# Side-chain swaps in a nanobody against eIF1

The target was eukaryotic translation initiation factor eIF1 from Endopterygota.

Target sequence: MSIQNLNTFDPFADAIKGADDDVQDGLVHIRIQQRNGRKTLTTVQGLSAEYDLKKIVRACKKEFACNGTVIEHPEYGEVLQLQGDQRENICQWLTKSGLAKPDQLKVHGF

Starting nanobody, numbered sequentially along the chain: QVQLQESGGGLVQAGGSLRLSCAASGSISIITRTGWYRQAPGKQRELLASIQKDGSTDYADSVKDRFTISRDNAKNTVYLQINSLKPEDTAVYYCNSYGLGRSSDDDNYWGQGTQVTVSS

Modelled complex:
């Protein structure tokens, strides 16, 4: 595991509001991160451990026509990372697939 | 693991109806979508209808006026109501579920199928 690319490895760099205090509240946290000044990343943290995030990222890449990966964060564990601003797409997909209810989703950033 | 069991097929006269059932067991909490397919002899398997966990449905144009997919969550069972049957509907009907669980490398689960035969 390499931490040499801090922009890629810090999915929470844009979480400047008090939302980080809620990370252990049973919610699914959706965040936006910019890296190297140009490309946006969307991160998803807090999905139930019963789900395989590798399968989820594979489905999201097909559905949203984007790149994606699963990253391991020292504090938050496995985090889904998608290329682009996928906030609306991932919220709709998670609720349609039944992985989260709308009141379990917390969208950060703006 | 998810296991699927189809039932409800049989021999029926043209113009008749059947209700097919797909009962799921095992790690069913990870299922996000269930669909019905059919395969006639010498043809490729074709998707007929699907239902997502939130209840949204999708149908192939060829059947959307005659077939209805539904789900009974208490029984973990997805149904396909097939009406106004024609001889060309004769096929083996399969259900398929898509799952996102960690317990298997597979994300697609298939039943063994149920035969529908429509006589003229």
């Amino acid at each position: 595991m390499s931490i040499q690319n801090l922009n890629t490895f810090d999915p929470f760099a844009d979480a400047i509001k008090g939302a980080d205090d809620d990370v252990q509240d049973g919610l699914v946290h959706i965040r936006i991160q910019q890296r190297n000044g140009r490309k946006t990343l969307t991160t998803v943290q807090g999905l139930s451990a019963e789900y395989d995030l590798k399968k989820i990222v594979r489905a999201c890449k097909k559905e949203f026509a984007c790149n994606g990966t699963v990253i391991e964060h020292p504090e938050y564990g496995e985090v889904l990372q998608l290329q682009g601003d996928q906030r609306e797409n991932i919220c709709q997909w998670l609720t349609k697939s039944g992985l989260a209810k709308p009141d379990q989703l917390k969208v950060h950033g703006f | 693991q998810v296991q699927l069991q189809e039932s409800g097929g049989g021999l029926v006269q043209a113009g008749g109806s059947l209700r097919l059932s797909c009962a799921a067991s095992g790690s069913i909490s990870i299922i996000t979508r269930t669909g019905w397919y059919r395969q006639a002899p010498g043809k490729q398997r074709e998707l007929l209808a699907s239902i997502q966990k939130d209840g949204s449905t999708d149908y192939a144009d060829s059947v959307k006026d005659r077939f209805t997919i539904s789900r009974d969550n208490a029984k973990n069972t997805v149904y396909l109501q097939i009406n106004s049957l024609k001889p060309e509907d004769t096929a083996v009907y399969y259900c398929n579920s898509y799952g996102l669980g960690r317990s298997s490398d597979d994300d697609n689960y298939w039943g063994q199928g149920t035969q529908v035969t429509v006589s003229s």

All structures and binding changes were computed by structure prediction, and none were measured at the bench.

## 1. L100R

The CDR3 swap L100R came out far behind the starting design in the prediction. Binder L100 had rested against target K55, I56 and L99 and formed a backbone hydrogen bond with target D52. With arginine, the nanobody could not be placed reliably. A long, positive side chain probably suited neither the hydrophobic surface nor the neighbouring lysine. The starting design remained the baseline.

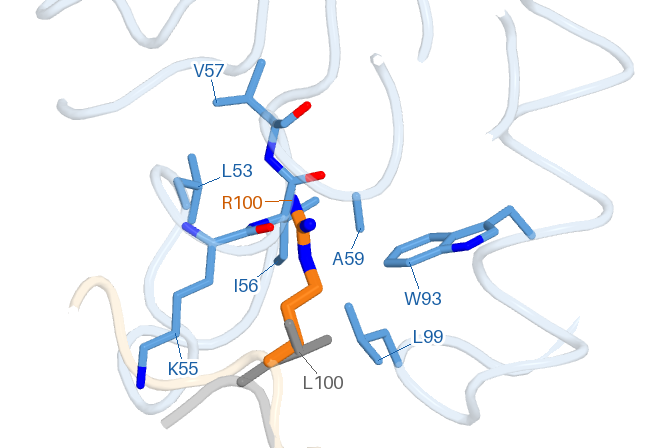
L100R overlaid on the baseline pose near target K55, I56 and L99, with the old side chain gray, the new one orange and target residues blue. Each close-up shows one of several predicted models, with close polar atoms joined by dashes; some don't hold up in repeat predictions, and the text doesn't count them.

## 2. K53G

K53G, in CDR2, outperformed the baseline in silico and replaced it. The binder's lysine had leaned on target S97 and G98, whereas glycine made a backbone-to-backbone hydrogen bond with target K96. CDR3 gained contacts too: binder Y98 hydrogen-bonded to the backbone of target K55, binder L100 reached target Y51, and binder R102 lay against target E50. Removing the side chain may have let the whole nanobody settle more closely.

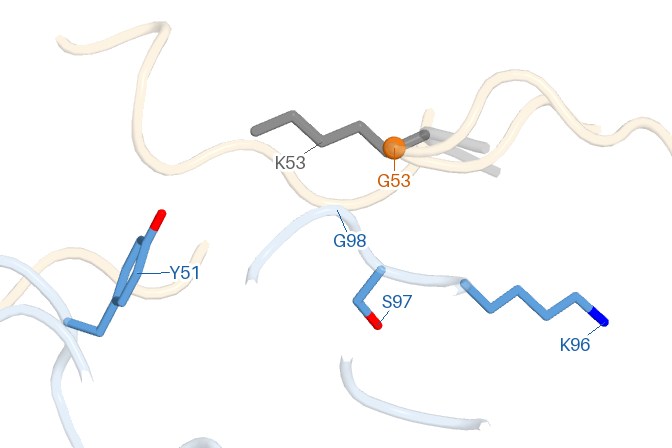
K53G beside target K96, S97 and G98.

## 3. G99I

G99I ranked worse than the K53G baseline and was dropped. This CDR3 position only grazed target K55, as either glycine or isoleucine, so the added bulk brought no new contact. Next door, binder L100 lost touch with target Y51. A branched residue may have restricted a loop shape that glycine allowed.

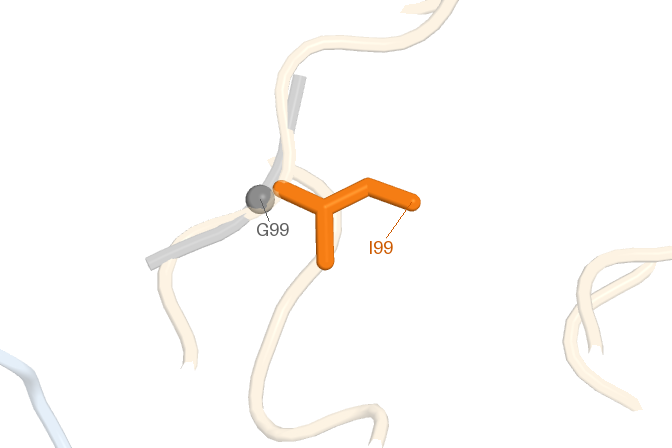
The G99I site, with no target residue close enough to be drawn.

## 4. D54Y

With D54Y in CDR2, the variant was far inferior by the score. Binder D54 had sat against target T95 and K96, sharing a backbone hydrogen bond with the latter. Tyrosine left the binding arrangement uncertain. A small acid plausibly suited the approach to this lysine better than a large, neutral ring did. D54 was kept.

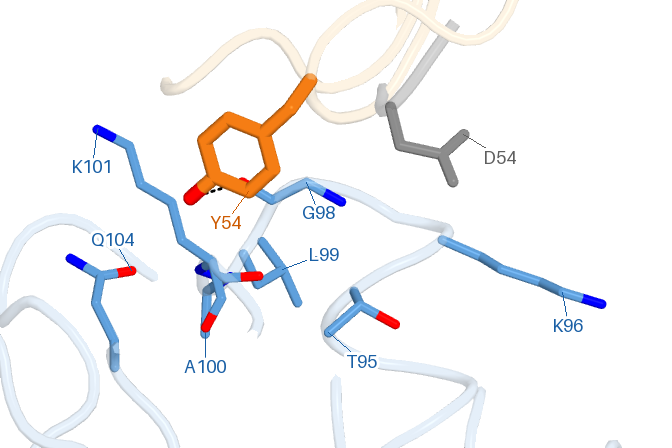
D54Y near target T95, K96 and G98.

## 5. L100K

L100K underperformed the baseline by a wide margin in silico. The binder's leucine had by now been touching target Y51, K55, I56 and L99, and the lysine variant gave no dependable complex. Lysine has a partly hydrophobic stem, but its charged tip would probably have been costly to bury, particularly beside target K55.

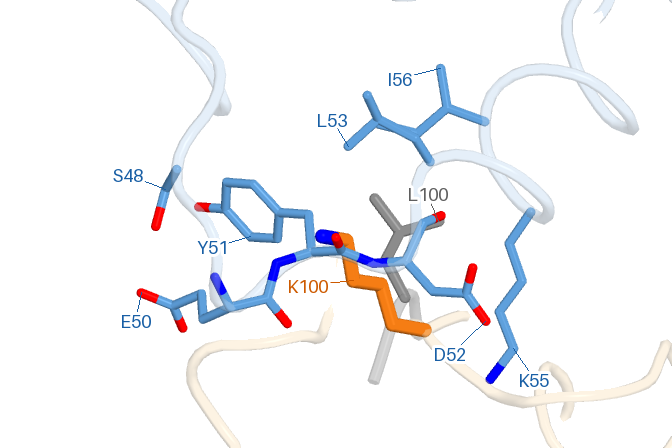
L100K overlaid on the baseline pose near target Y51, D52, K55 and I56.

## 6. L100E

The acidic swap L100E also ranked far worse. Glutamate might in principle have paired with target K55, yet no trustworthy arrangement replaced the leucine's contacts. Since both signs of charge had now fared badly, repulsion alone could not be the explanation. Losing the nonpolar contact with target I56 and L99 was the likelier common cause.

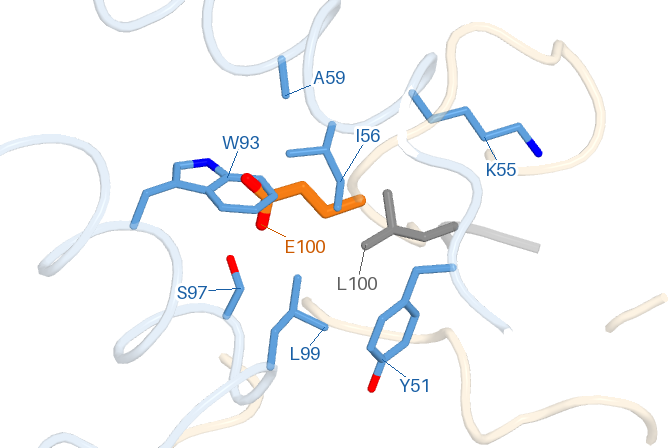
L100E overlaid on the baseline pose near target K55, I56 and L99.

## 7. L100D

L100D came out far behind in the prediction, and leucine stayed in the baseline. Aspartate is close to leucine in size and branches at the same carbon, but the model could not settle on a complex for it. A similar outline apparently did not make up for bringing a carboxylate to target I56 and L99.

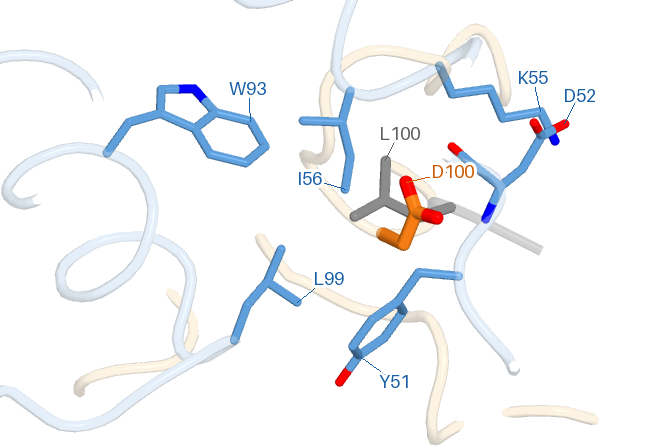
L100D overlaid on the baseline pose near target D52, K55, I56 and L99.

## 8. I30F

In CDR1, I30F ranked about level with the baseline and was not adopted. Binder I30 had only brushed target E50 and Y51, and phenylalanine lay more fully against both. The position seemed to have room for an aromatic ring, but the extra contact brought no predicted advantage.

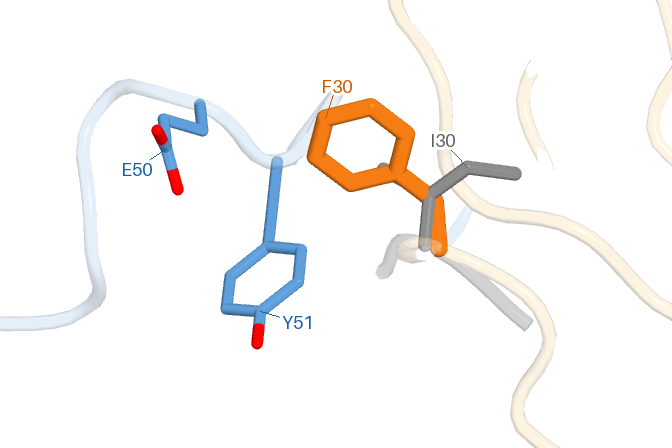
I30F beside target E50 and Y51.

## 9. Q52K

The CDR2 variant Q52K was far inferior by the score and was set aside. Binder Q52 had rested against target K96, and with lysine there the docking became unreliable. The swap brought positive charges together where a neutral amide had been, making repulsion a reasonable explanation.

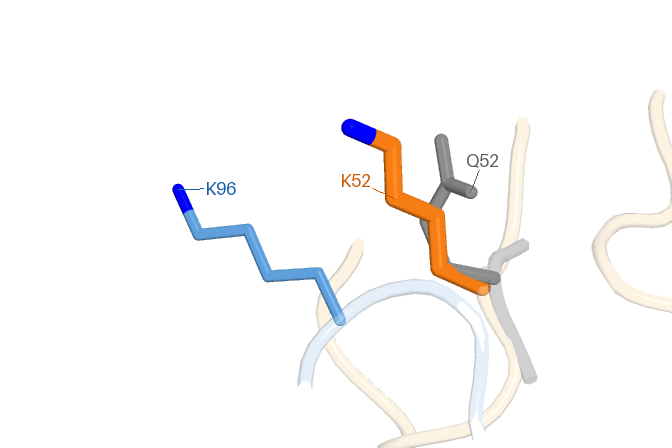
Q52K beside target K96.

## 10. D58A

D58A left the ranking essentially unchanged, so the baseline stood. Binder D58, in CDR2, had made only glancing contact with target K96, and alanine made no consistent contact at all. Binder Q52 also lost its contact with that lysine. Both interactions therefore looked dispensable, suggesting that Q52K had introduced something unfavourable rather than removed something essential.

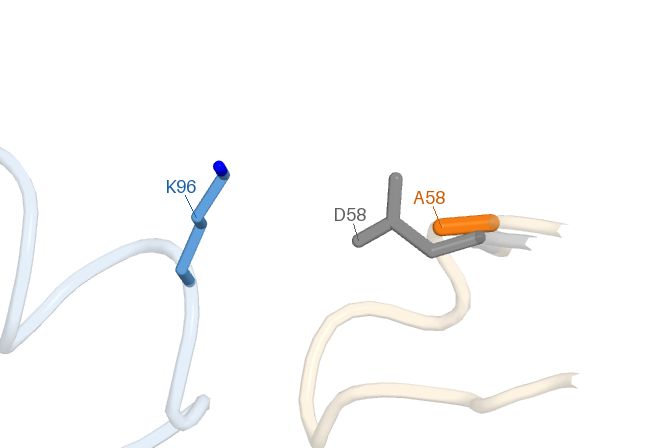
D58A near target K96.

## 11. D107W

Far behind the baseline in the prediction came D107W, a CDR3 swap that was not retained. Binder D107 had formed a salt bridge with target R58 and lain against target K55, on a positively charged stretch of helix. The tryptophan variant had no well-defined placement. Lost charge pairing, added bulk or both could have been responsible.

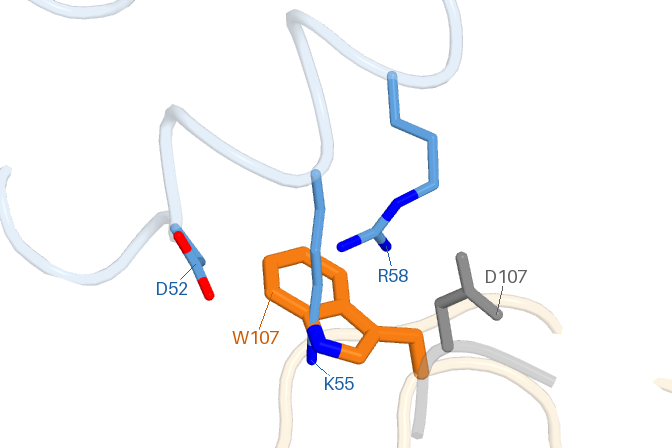
D107W overlaid on the baseline pose near target D52, K55 and R58.

## 12. R102Q

R102Q underperformed the baseline in silico. Binder R102, in CDR3, had hydrogen-bonded to the backbone of target A49 and Y51, lain along target E50, Y51 and D52, and formed a salt bridge with target E78. Glutamine preserved the hydrogen bonds but lost the salt bridge and the E50 contact. A neutral donor could apparently do only part of arginine's job on this acidic patch.

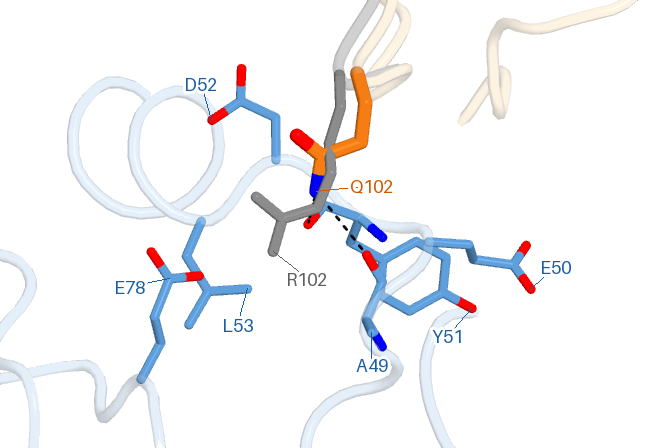
R102Q among target A49, E50, Y51, D52 and E78.

## 13. R102N

R102N ranked far worse than the baseline. The shorter amide still hydrogen-bonded to target A49, touched target E50 and D52, and added a backbone hydrogen bond with E50, but it no longer engaged target Y51 or E78. Binder Y98 also lost its hydrogen bond to target K55, and binder L100 its contact with target Y51. The larger setback than with glutamine suggested that reach mattered as well as charge.

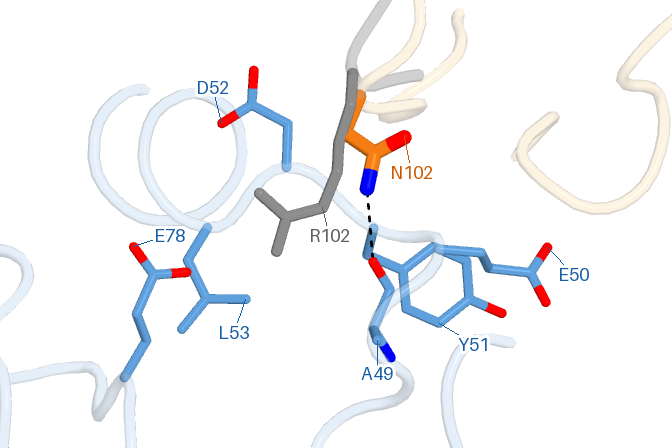
R102N among target A49, E50, Y51, D52 and E78.

## 14. R102V

The R102V variant was far inferior by the score, leaving arginine in the baseline. No credible complex emerged. Valine's short, nonpolar side chain could offer neither hydrogen bonds to the target loop at A49 and Y51 nor a charge for target E78, which fitted the trend from the amides.

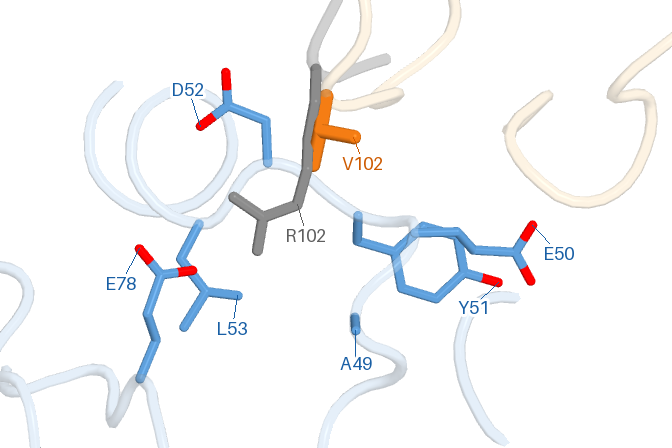
R102V near target A49, Y51, D52 and E78.

## 15. L100V

L100V came out far ahead in the prediction and joined K53G in the new baseline. Valine kept the backbone hydrogen bond with target D52 and the contacts with target K55, I56 and L99, while giving up target Y51. Binder I30 now sat more firmly against target E50. These modest changes did not explain so large a gain, though a compact hydrophobic side chain may have fitted the site with less strain.

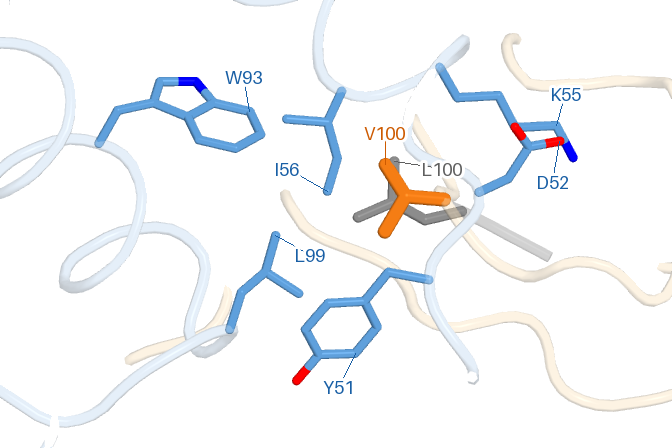
L100V beside target Y51, D52, K55, I56 and L99.

## 16. I31D

Against the K53G/L100V baseline, the CDR1 swap I31D underperformed heavily in silico and was discarded. Binder I31 had only skimmed target S97, yet with aspartate the complex could not be modelled reliably. So light a contact did not account for the result. The isoleucine may have been supporting the nanobody's own loop structure.

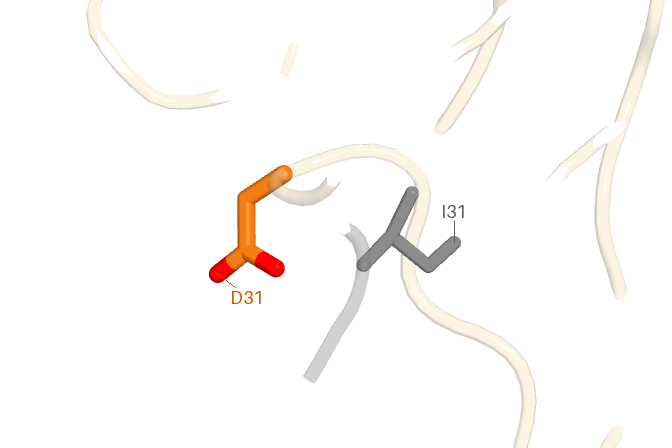
I31D overlaid on the baseline pose, with no target residue close enough to be drawn.

## 17. V100N

V100N ranked far worse, and valine was kept. The binder's contacts with target K55, I56 and L99 gave way to an uncertain placement. Asparagine is small and uncharged, so the result suggested that polarity itself was unwelcome here, consistent with the charged swaps at this position.

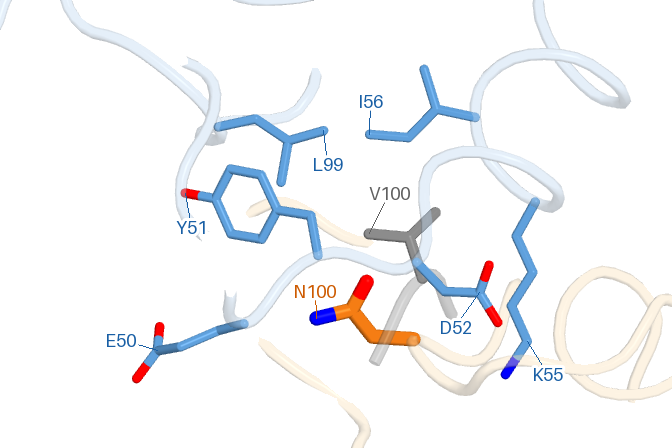
V100N overlaid on the baseline pose near target D52, K55, I56 and L99.

## 18. G53L

G53L finished far behind the baseline in the prediction. Leucine kept the backbone hydrogen bond with target K96 and touched target S97 and G98, as the original lysine had. In CDR3, binder D107 lost its close packing against target R58. With both lysine and leucine trailing glycine, bulk here seemed to disturb the wider fit, even when it added local contact.

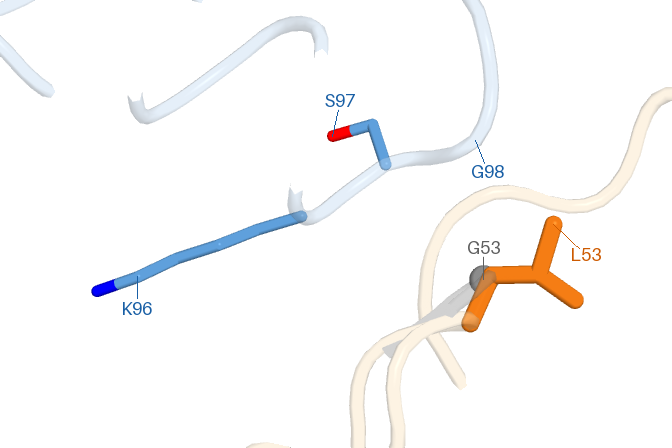
G53L beside target K96, S97 and G98.

## The final design and what the target wants

The best design was K53G/L100V, which ranked far better than the start and had a confidently predicted interface.

Final nanobody: QVQLQESGGGLVQAGGSLRLSCAASGSISIITRTGWYRQAPGKQRELLASIQGDGSTDYADSVKDRFTISRDNAKNTVYLQINSLKPEDTAVYYCNSYGVGRSSDDDNYWGQGTQVTVSS

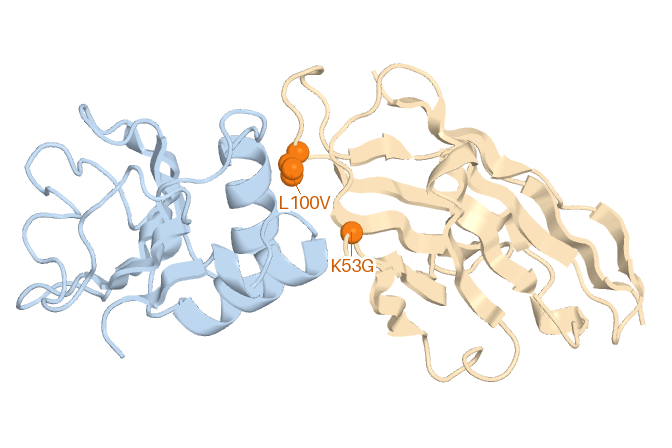
The final complex, with the target pale blue, the binder pale orange and the changed positions 53 and 100 marked by orange spheres.

In the predictions, CDR3 carried much of the interface. They favored a compact hydrophobic residue at binder position 100, against target K55, I56 and L99, with valine well ahead of leucine. On either side they favored complementary charges: binder R102 reaching target E78 and the backbone of target A49 and Y51, and binder D107 pairing with target R58. Binder Y98, G101, S104 and D106 also hydrogen-bonded with target K55, although none was varied.

In CDR2, the predictions favored glycine at binder position 53 and the small, acidic D54, both making backbone hydrogen bonds with target K96. Binder positions 30 and 58 tolerated the swaps tried, while I31 and G99 were better left alone despite their slight contact with the target.

The predictions argued against polar or charged residues at binder position 100, shorter neutral residues at 102, lysine at 52 beside target K96, and added bulk at 53, 54, 99 or 107. Overall they favored a close fit with matched charges, and both swaps that improved predicted binding made a side chain smaller.